# Nanobody substitutions against a DUF1285 domain-containing protein

The surface covered by the binder was a patch of helix, strand and loop on a DUF1285 domain-containing protein from Alphaproteobacteria, with both hydrophobic and polar side chains. The binder was a 122-residue nanobody (VHH). All structures and outcomes here came from computational prediction and assessment of the interface, not from measurement.

Target sequence: MTQNLEEFDIHIASDGRWFHQGGEIKRPAIIKLFASVLSRDENGRYWLTTPVEKGEVTVEDAPFIITGLNSIHDVGEENPRLEMVDNVDRDFILGSGHPIFFKKDEKQGQTPYLRLNDGLTAKITRPVYYQLMDMVTHNSKGEMGVWSADEFIVLHT

Starting nanobody: QVQLQESGGGLVQAGGSLRLSCAKSGRTSGIPAQGWFRQAPGKEREFVAAILNPGDFTNYADSVKGRFTILRDKGMNTAYLQMNSLEPEDTAVYYCAASRSILLRSDQFQFWGQGTQVTVSS

Predicted complex (target, then binder):
Amino acid sequence: MTQNLEEFDIHIASDGRWFHQGGEIKRPAIIKLFASVLSRDENGRYWLTTPVEKGEVTVEDAPFIITGLNSIHDVGEENPRLEMVDNVDRDFILGSGHPIFFKKDEKQGQTPYLRLNDGLTAKITRPVYYQLMDMVTHNSKGEMGVWSADEFIVLHT
Amino acid sequence: QVQLQESGGGLVQAGGSLRLSCAKSGRTSGIPAQGWFRQAPGKEREFVAAILNPGDFTNYADSVKGRFTILRDKGMNTAYLQMNSLEPEDTAVYYCAASRSILLRSDQFQFWGQGTQVTVSS
């Protein structure tokens, strides 16, 4: 297929790498700029949207990857705040505003994701998920999960 | 608003090299893209290359890939077009352009310089 040399062609791979016309975008400043204007519409399509332009982005799995987890427990707090860090160095507090959900994969079982803003998601890496599993406890209903920001987040095992 | 000043045009022999410069000044905030277009006699203006600030995200027309390189100054107010292996078909008025676009689409350039002549002789 012959493409117009001005064709916009950004792709986000399942491991979180960004490509333009087949070439990897490696500069963090560019990736962070594009991330700041990325959105997902009601049909599941992804767009970079500015006041003057809109361009569709293809995404293999989730557009972002959670690569870090920090437990923040200030003096006087009953429970910690669990801070998820994505691959563009953004922080999200695990809780009802940014919940975990799972997608079933026939070959890999259940894969955990974090819901971000504006319909966007991040795939939670195995090391981060294992850190969460080390923190599991049970609530008064016997459900397994973790406490974050005084909310109990149920985890499906 | 933003002002664009080209320099570096001139006469060069085929196979030679030339470097164009474009300085932007005035209200430059929020105008991250700079690029180059060219117009040969009797032809429509065509896109040549563009670069995004703050990084080095670039687009090139197929006709110049491998021969031309767009660069920017570390201060981010000057873009350069390094033109190598010049051919007579590269003869044109080259216009610096700037845009609020971050996607480097050729139809989104709103700010234009006055142009500089490049002539490639055989």

Numbering runs sequentially along each chain. Each trial made two substitutions in the best design so far and was compared with it. Residues belong to the nanobody unless attributed to the target.

## 1. Arg100Trp and Arg105Gln

Two CDR3 arginines were replaced, one aromatic and one polar residue taking their places. The starting design had no reliable pose, so neither had known contacts. The mutant was classified as affinity-reducing in the prediction. Its placement was also uncertain, leaving no contacts to explain the result.

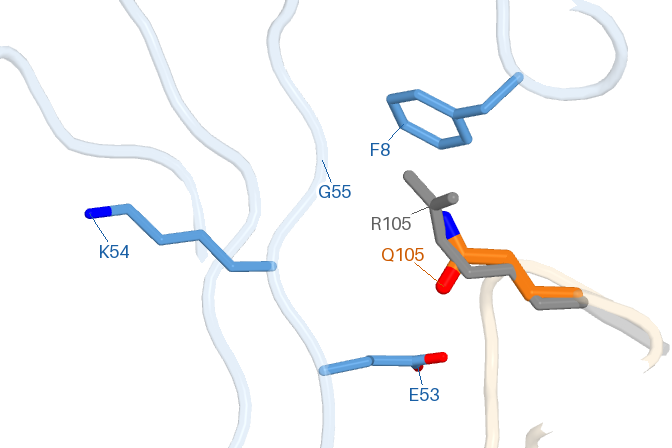
Arg105Gln near target Phe8, Glu53, Lys54 and Gly55, with the old side chain gray, the new one orange and target residues blue. These views use one predicted model apiece and draw its polar contacts as dashes; the text counts only contacts that most of the models share.

## 2. Gly55Phe and Ser101Asn

Gly55 in CDR2 and Ser101 in CDR3, neither with established contacts, both became larger. Following these substitutions, the complex was predicted to be less stable. No dependable pose emerged to show why.

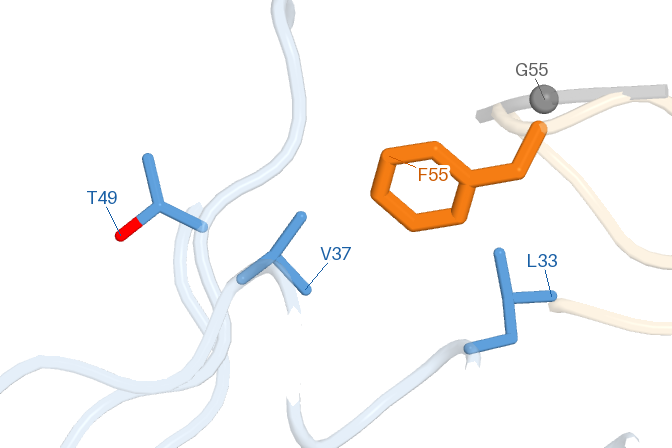
Gly55Phe near target Leu33, Val37 and Thr49, with the old binder overlaid on the new pose.

## 3. Leu52Tyr and Ile102Val

Leu52 in CDR2 became aromatic and Ile102 in CDR3 was shortened; their original partners were unknown. The variant behaved as a compromised binder in the model. It could not be placed reliably either, and the starting design was kept.

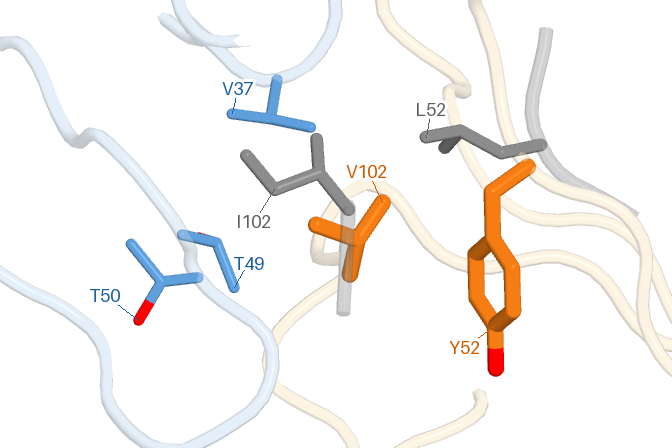
Ile102Val and Leu52Tyr near target Val37, Thr49 and Thr50, with the old binder overlaid on the new pose.

## 4. Leu103Ala and Arg105Tyr

In CDR3, Leu103 was trimmed and Arg105 traded its charge for a ring, again with no known contacts beforehand. The predicted classification was affinity-reducing. The pose remained unresolved and offered no explanation.

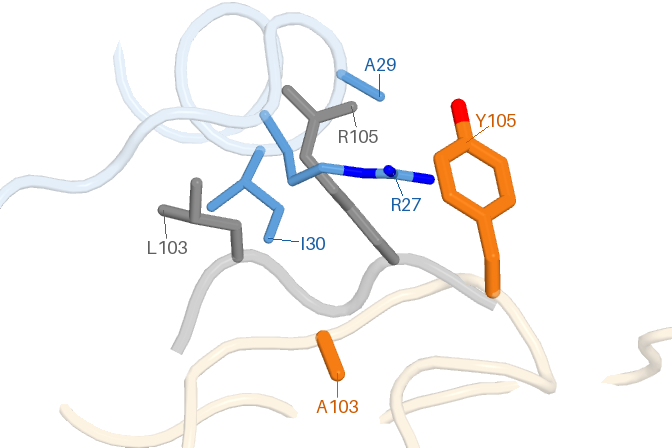
Leu103Ala and Arg105Tyr near target Arg27, Ala29 and Ile30, with the old binder overlaid on the new pose.

## 5. Pro54Val and Ser101Gly

Pro54 in CDR2 became valine and Ser101 in CDR3 lost its side chain. Neither had defined partners. Afterwards, the modelled complex was more stable, and this became the best design so far.

A credible pose appeared, with Val54 against the target's helical Ile30 and Gly101 grazing target Val52 and Glu53. Valine may have supplied a hydrophobic contact while glycine let CDR3 lie closer, but their contributions could not be separated.

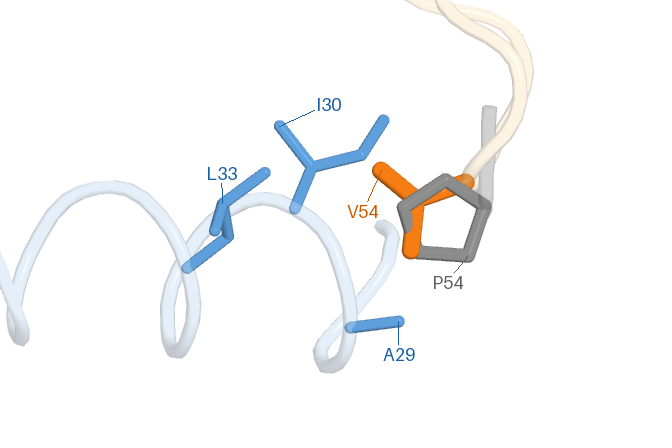
Pro54Val beside target Ala29, Ile30 and Leu33.

## 6. Gly101Lys and Leu103Arg

Two long, positive side chains entered CDR3. Gly101 had lightly touched target Val52 and Glu53, while Leu103 had packed against target Phe8, Leu48 and Glu53, its backbone hydrogen-bonding to that glutamate. The variant was predicted to be a severely compromised binder and lost its defined pose. Crowding at 101, or charge in the largely hydrophobic spot at 103, could have been responsible.

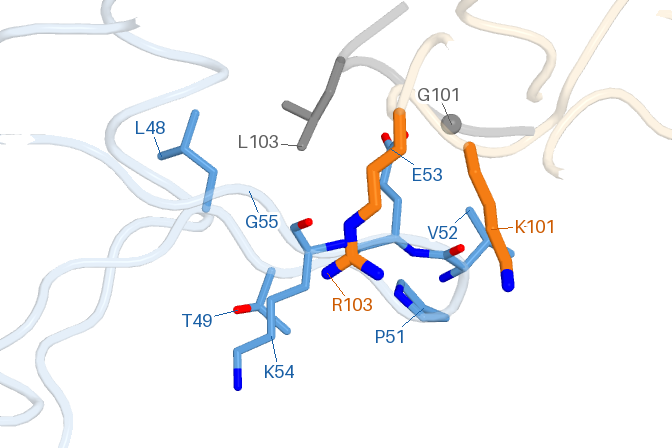
Leu103Arg and Gly101Lys overlaid on the earlier design's pose, near target Leu48, Thr49 and Pro51 to Gly55.

## 7. Ser29Asp and Arg100Glu

Both substitutions made the nanobody more negative. Ser29 in CDR1 had no consistent target contact, and Arg100 in CDR3 only brushed target Val52. The mutant was classified as affinity-enhancing in the prediction, and both substitutions were carried forward.

Asp29 still made no lasting contact and Glu100 still brushed the same valine, so their own contacts did not explain the gain. In this design, Leu103 also reached target Phe34 and Lys54.

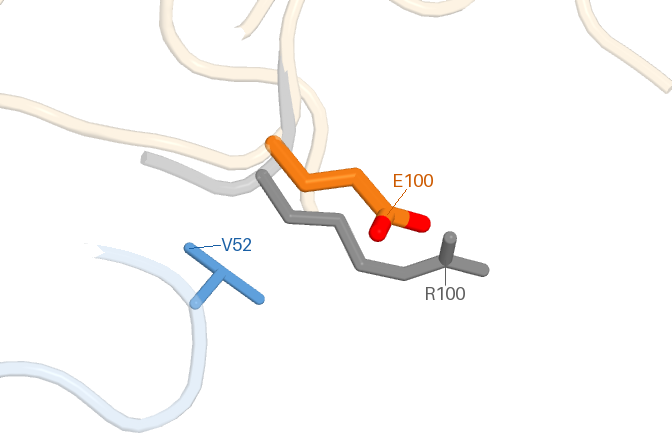
Arg100Glu beside target Val52.

## 8. Phe57Tyr and Leu103Tyr

Phe57 in CDR2 had rested on target His20, Ile30 and Phe34, and Leu103 on target Phe8, Phe34, Leu48, Glu53 and Lys54. With tyrosine at both positions, the complex was predicted to be far less stable. No reliable pose remained. The added hydroxyl at 57 or the larger ring at 103 may have disturbed the packing around target Phe34, which both original residues shared.

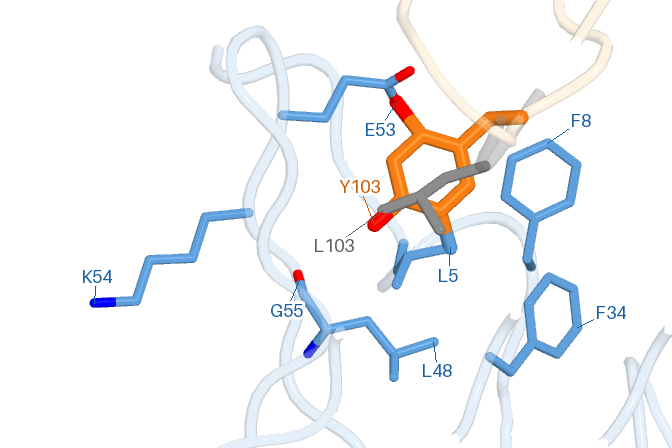
Leu103Tyr near target Leu5, Phe8, Phe34, Leu48, Glu53, Lys54 and Gly55.

## 9. Phe57Leu and Ser106Ala

Phe57, against target His20, Ile30 and Phe34, lost its ring. Ser106 in CDR3, which had hydrogen-bonded to target Glu7 through both backbone and side chain, lost its hydroxyl. The variant behaved as a weaker binder in the model.

Leu57 kept the same partners, while Ala106 gave up the bonds and lay against target Asn4. Leucine may have filled the space less fully, though the missing bonds could also have contributed.

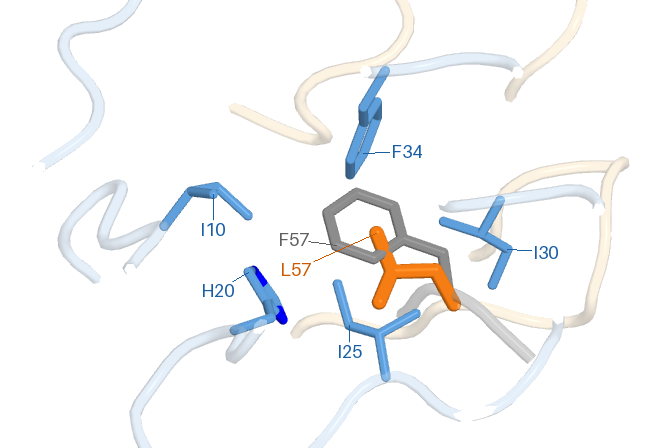
Phe57Leu among target Ile10, His20, Ile25, Ile30 and Phe34.

## 10. Gln34Met and Gln108Thr

Gln34 in CDR1 had no regular contact with the target, whereas Gln108 in CDR3 had packed against target Glu53. They became methionine and threonine. The predicted classification was affinity-enhancing, and this became the best design so far.

Met34 stayed out of steady contact, Thr108 only skimmed target Val52 and Glu53, and Ser106 lost its hydrogen bonding to target Glu7. These contacts did not account for the gain, which may have been an indirect effect on loop shape.

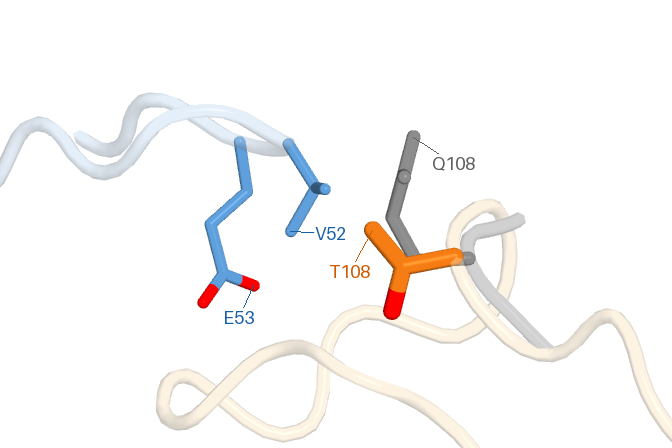
Gln108Thr beside target Val52 and Glu53.

## 11. Asp56Glu and Leu103Tyr

Asp56 in CDR2, just touching target Arg27 and Ile30, was lengthened. Leu103, seated among target Phe8, Phe34, Leu48, Glu53 and Lys54, became tyrosine. Following these substitutions, the computed complex was much less stable.

Glu56 kept the same light contacts, but the pose shifted. Tyr103 hydrogen-bonded to the backbone of target Leu48 and Gly55 and no longer packed on target Phe34, which Leu52 now pressed against. The ring probably fitted only by displacing the nanobody, and the new bonds did not compensate.

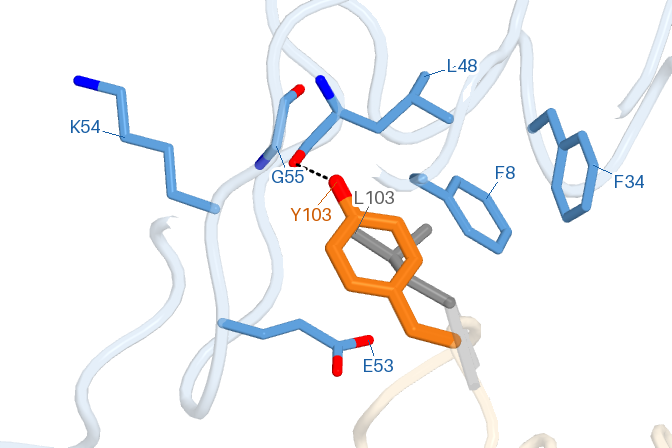
Leu103Tyr with target Phe8, Phe34, Leu48, Glu53, Lys54 and Gly55.

## 12. Asn59Leu and Ile102Val

Asn59 in CDR2, which had packed on target His20 and hydrogen-bonded to target Gln21, became leucine. Ile102 was shortened where it met target Leu33, Phe34 and Thr50, with a backbone bond to target Glu53. The variant was predicted to be a greatly compromised binder.

Val102 retained those interactions, but Leu59 lay against target Glu6 instead, and the pose moved. Leucine cannot reproduce the amide's hydrogen bond, a plausible cause, although looser packing at 102 could not be excluded.

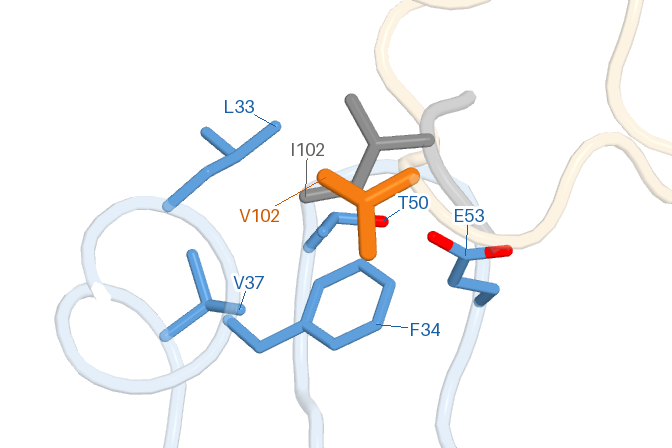
Ile102Val with target Leu33, Phe34, Val37, Thr50 and Glu53.

## 13. Asp56Phe and Leu103Tyr

Aromatic rings replaced Asp56, at the fringe of target Arg27 and Ile30, and Leu103, in its site around target Phe8, Phe34 and Leu48. The mutant was classified as affinity-reducing in the prediction.

Phe56 merely grazed target Ile30. In a shifted pose, Tyr103 lay against target Leu5, Glu7, Phe8, Ile10 and His20 and formed new hydrogen bonds, but its backbone bond to target Glu53 was gone. Val54 also left target Ile30. Tyrosine again seemed a poor fit for the leucine's site.

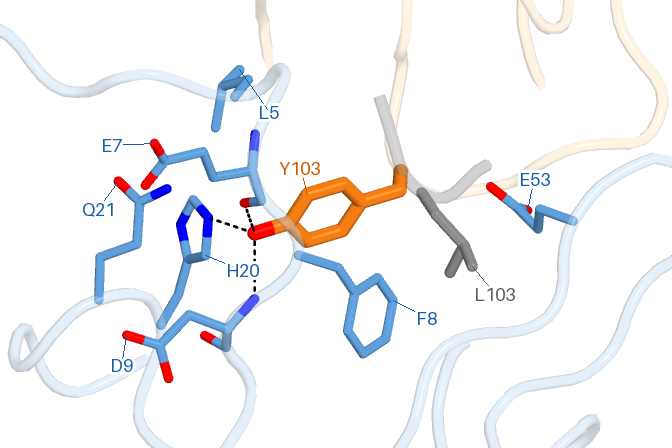
Leu103Tyr with target Leu5, Glu7, Phe8, Asp9, His20, Gln21 and Glu53.

## 14. Asn59Pro and Ser106Asp

Asn59, the partner of target His20 and Gln21, became proline, and Ser106, lightly touching target Glu6, became aspartate. The resulting complex was predicted to be far less stable.

Pro59 still met target His20 but made no bond to target Gln21. Asp106 had no steady contact, and Val54 lost its packing on target Ala29 and Leu33. The missing hydrogen bond may have mattered, as with Leu59, and the target's acidic Glu6 and Glu7 may have repelled the aspartate.

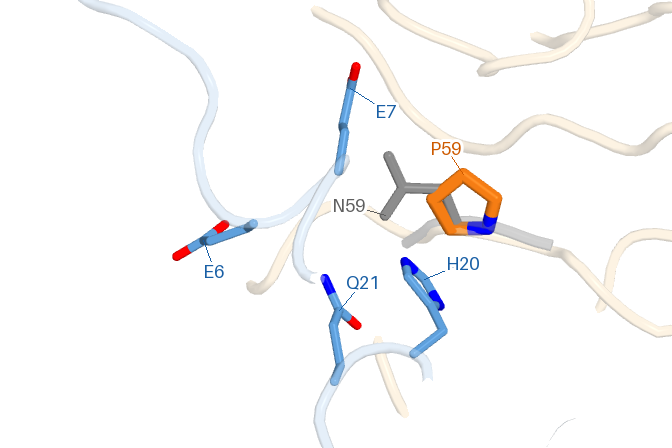
Asn59Pro near target Glu6, Glu7, His20 and Gln21.

## 15. Leu103Tyr and Arg105His

Tyrosine replaced Leu103 in its largely hydrophobic site, and histidine replaced Arg105, which had skimmed target Phe8, Glu53, Lys54 and Gly55. The variant behaved as a compromised binder in the model.

His105 packed on target Glu7. As in trial 11, the pose shifted and Tyr103 exchanged contact with target Phe34 for bonds to the backbone of target Leu48 and Gly55. Recurrence alongside a different substitution pointed to tyrosine as the cause of the shift.

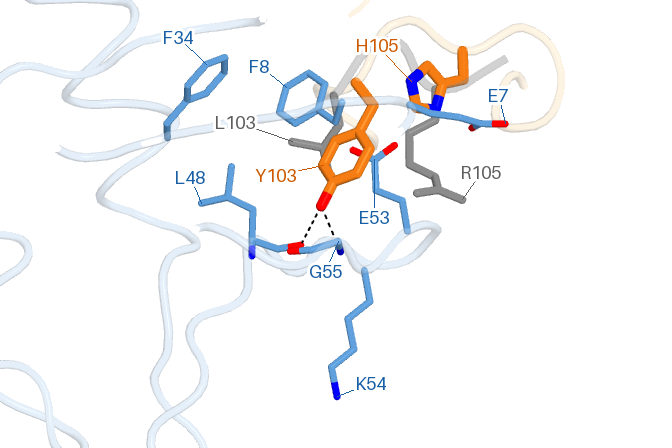
Leu103Tyr and Arg105His with target Glu7, Phe8, Phe34, Leu48, Glu53, Lys54 and Gly55.

## 16. Gly55Ser and Leu103His

Gly55, just touching target Ile30, became serine, and Leu103, against target Phe8, Phe34 and Leu48, became histidine. The predicted classification was strongly affinity-reducing, and the nanobody could no longer be placed with confidence. A polar ring probably suited the leucine's site poorly, and CDR2 may also have needed glycine's flexibility.

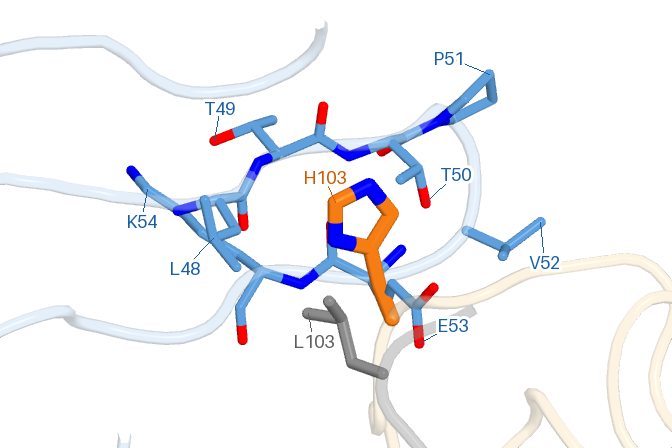
Leu103His overlaid on the earlier design's pose, near target Leu48 to Lys54.

## 17. Leu52Pro and Gly101Arg

Leu52 in CDR2 had lightly contacted target Leu33 and Phe34, and Gly101 had grazed target Val52 and Glu53. With proline and arginine in their places, the modelled complex was much less stable and had no trustworthy pose. Proline may have distorted CDR2, or arginine may have found too little room at 101.

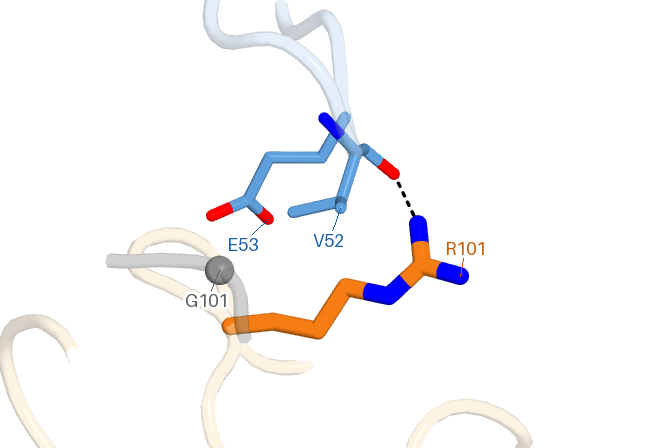
Gly101Arg beside target Val52 and Glu53.

## 18. Glu100Phe and Gly101Ala

Glu100, brushing target Val52, became aromatic, and Gly101, near target Val52 and Glu53, gained a methyl group. The variant was predicted to be a severely compromised binder.

Both positions kept their light contacts, and Asn59 and Ser106 gained hydrogen bonds to target Glu7. However, Leu103 lost target Phe34 and Lys54, and Val54 lost target Leu33. Even alanine may have unseated CDR3, although the phenylalanine could equally have done so.

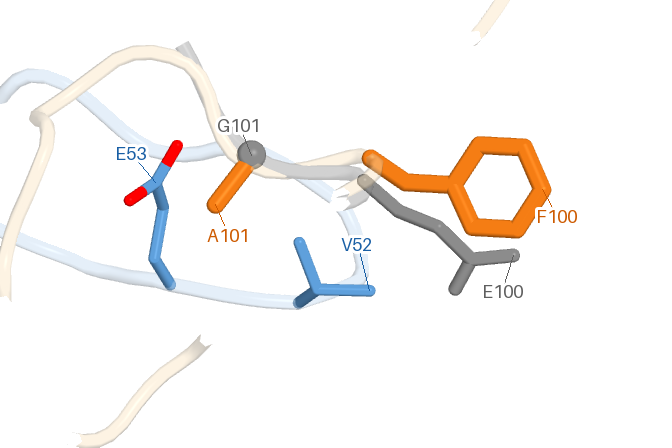
Gly101Ala and Glu100Phe beside target Val52 and Glu53.

## The overall best design

The design from trial 10 was the best, carrying Ser29Asp, Gln34Met, Pro54Val, Arg100Glu, Ser101Gly and Gln108Thr. It was predicted to bind far better than the start, with moderate confidence in its interface.

Final nanobody: QVQLQESGGGLVQAGGSLRLSCAKSGRTDGIPAMGWFRQAPGKEREFVAAILNVGDFTNYADSVKGRFTILRDKGMNTAYLQMNSLEPEDTAVYYCAASEGILLRSDTFQFWGQGTQVTVSS

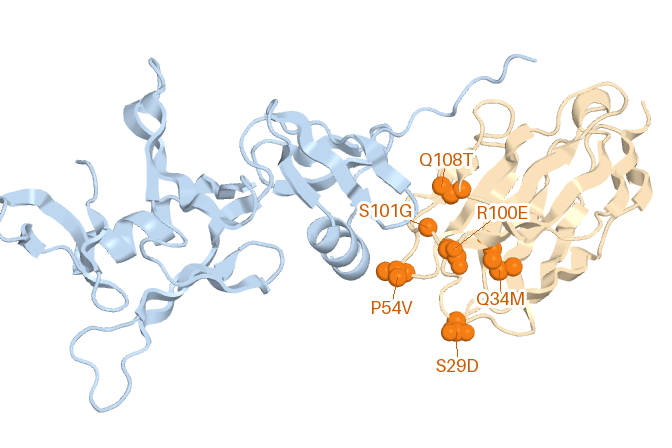
The final complex, with the target pale blue, the binder pale orange and side chains that differ from the start as orange spheres.

## What the predictions favored

The predictions favored hydrophobic packing against the target's helical face and neighboring strands. In CDR2, Val54 covered target Ala29, Ile30 and Leu33, and the Phe57 ring lay on target His20, Ile30 and Phe34. In CDR3, aliphatic Ile102 met target Leu33, Phe34 and Thr50, while Leu103 fitted among target Phe8, Phe34, Leu48, Glu53 and Lys54. Framework Phe47 added contact with target Glu6.

Hydrogen bonds flanked this packing: the backbones of Ile102 and Leu103 to target Glu53, the Thr58 backbone to target His20, and the Asn59 amide to target Gln21. Glycine was favored at 101.

Because substitutions came in pairs, individual preferences remained inferences. The predictions argued most consistently against replacing Leu103, especially with a ring or a charge, and against a side chain at 101 or losing the amide at 59. Extra hydrogen bonds did not rescue variants whose hydrophobic packing had been disturbed.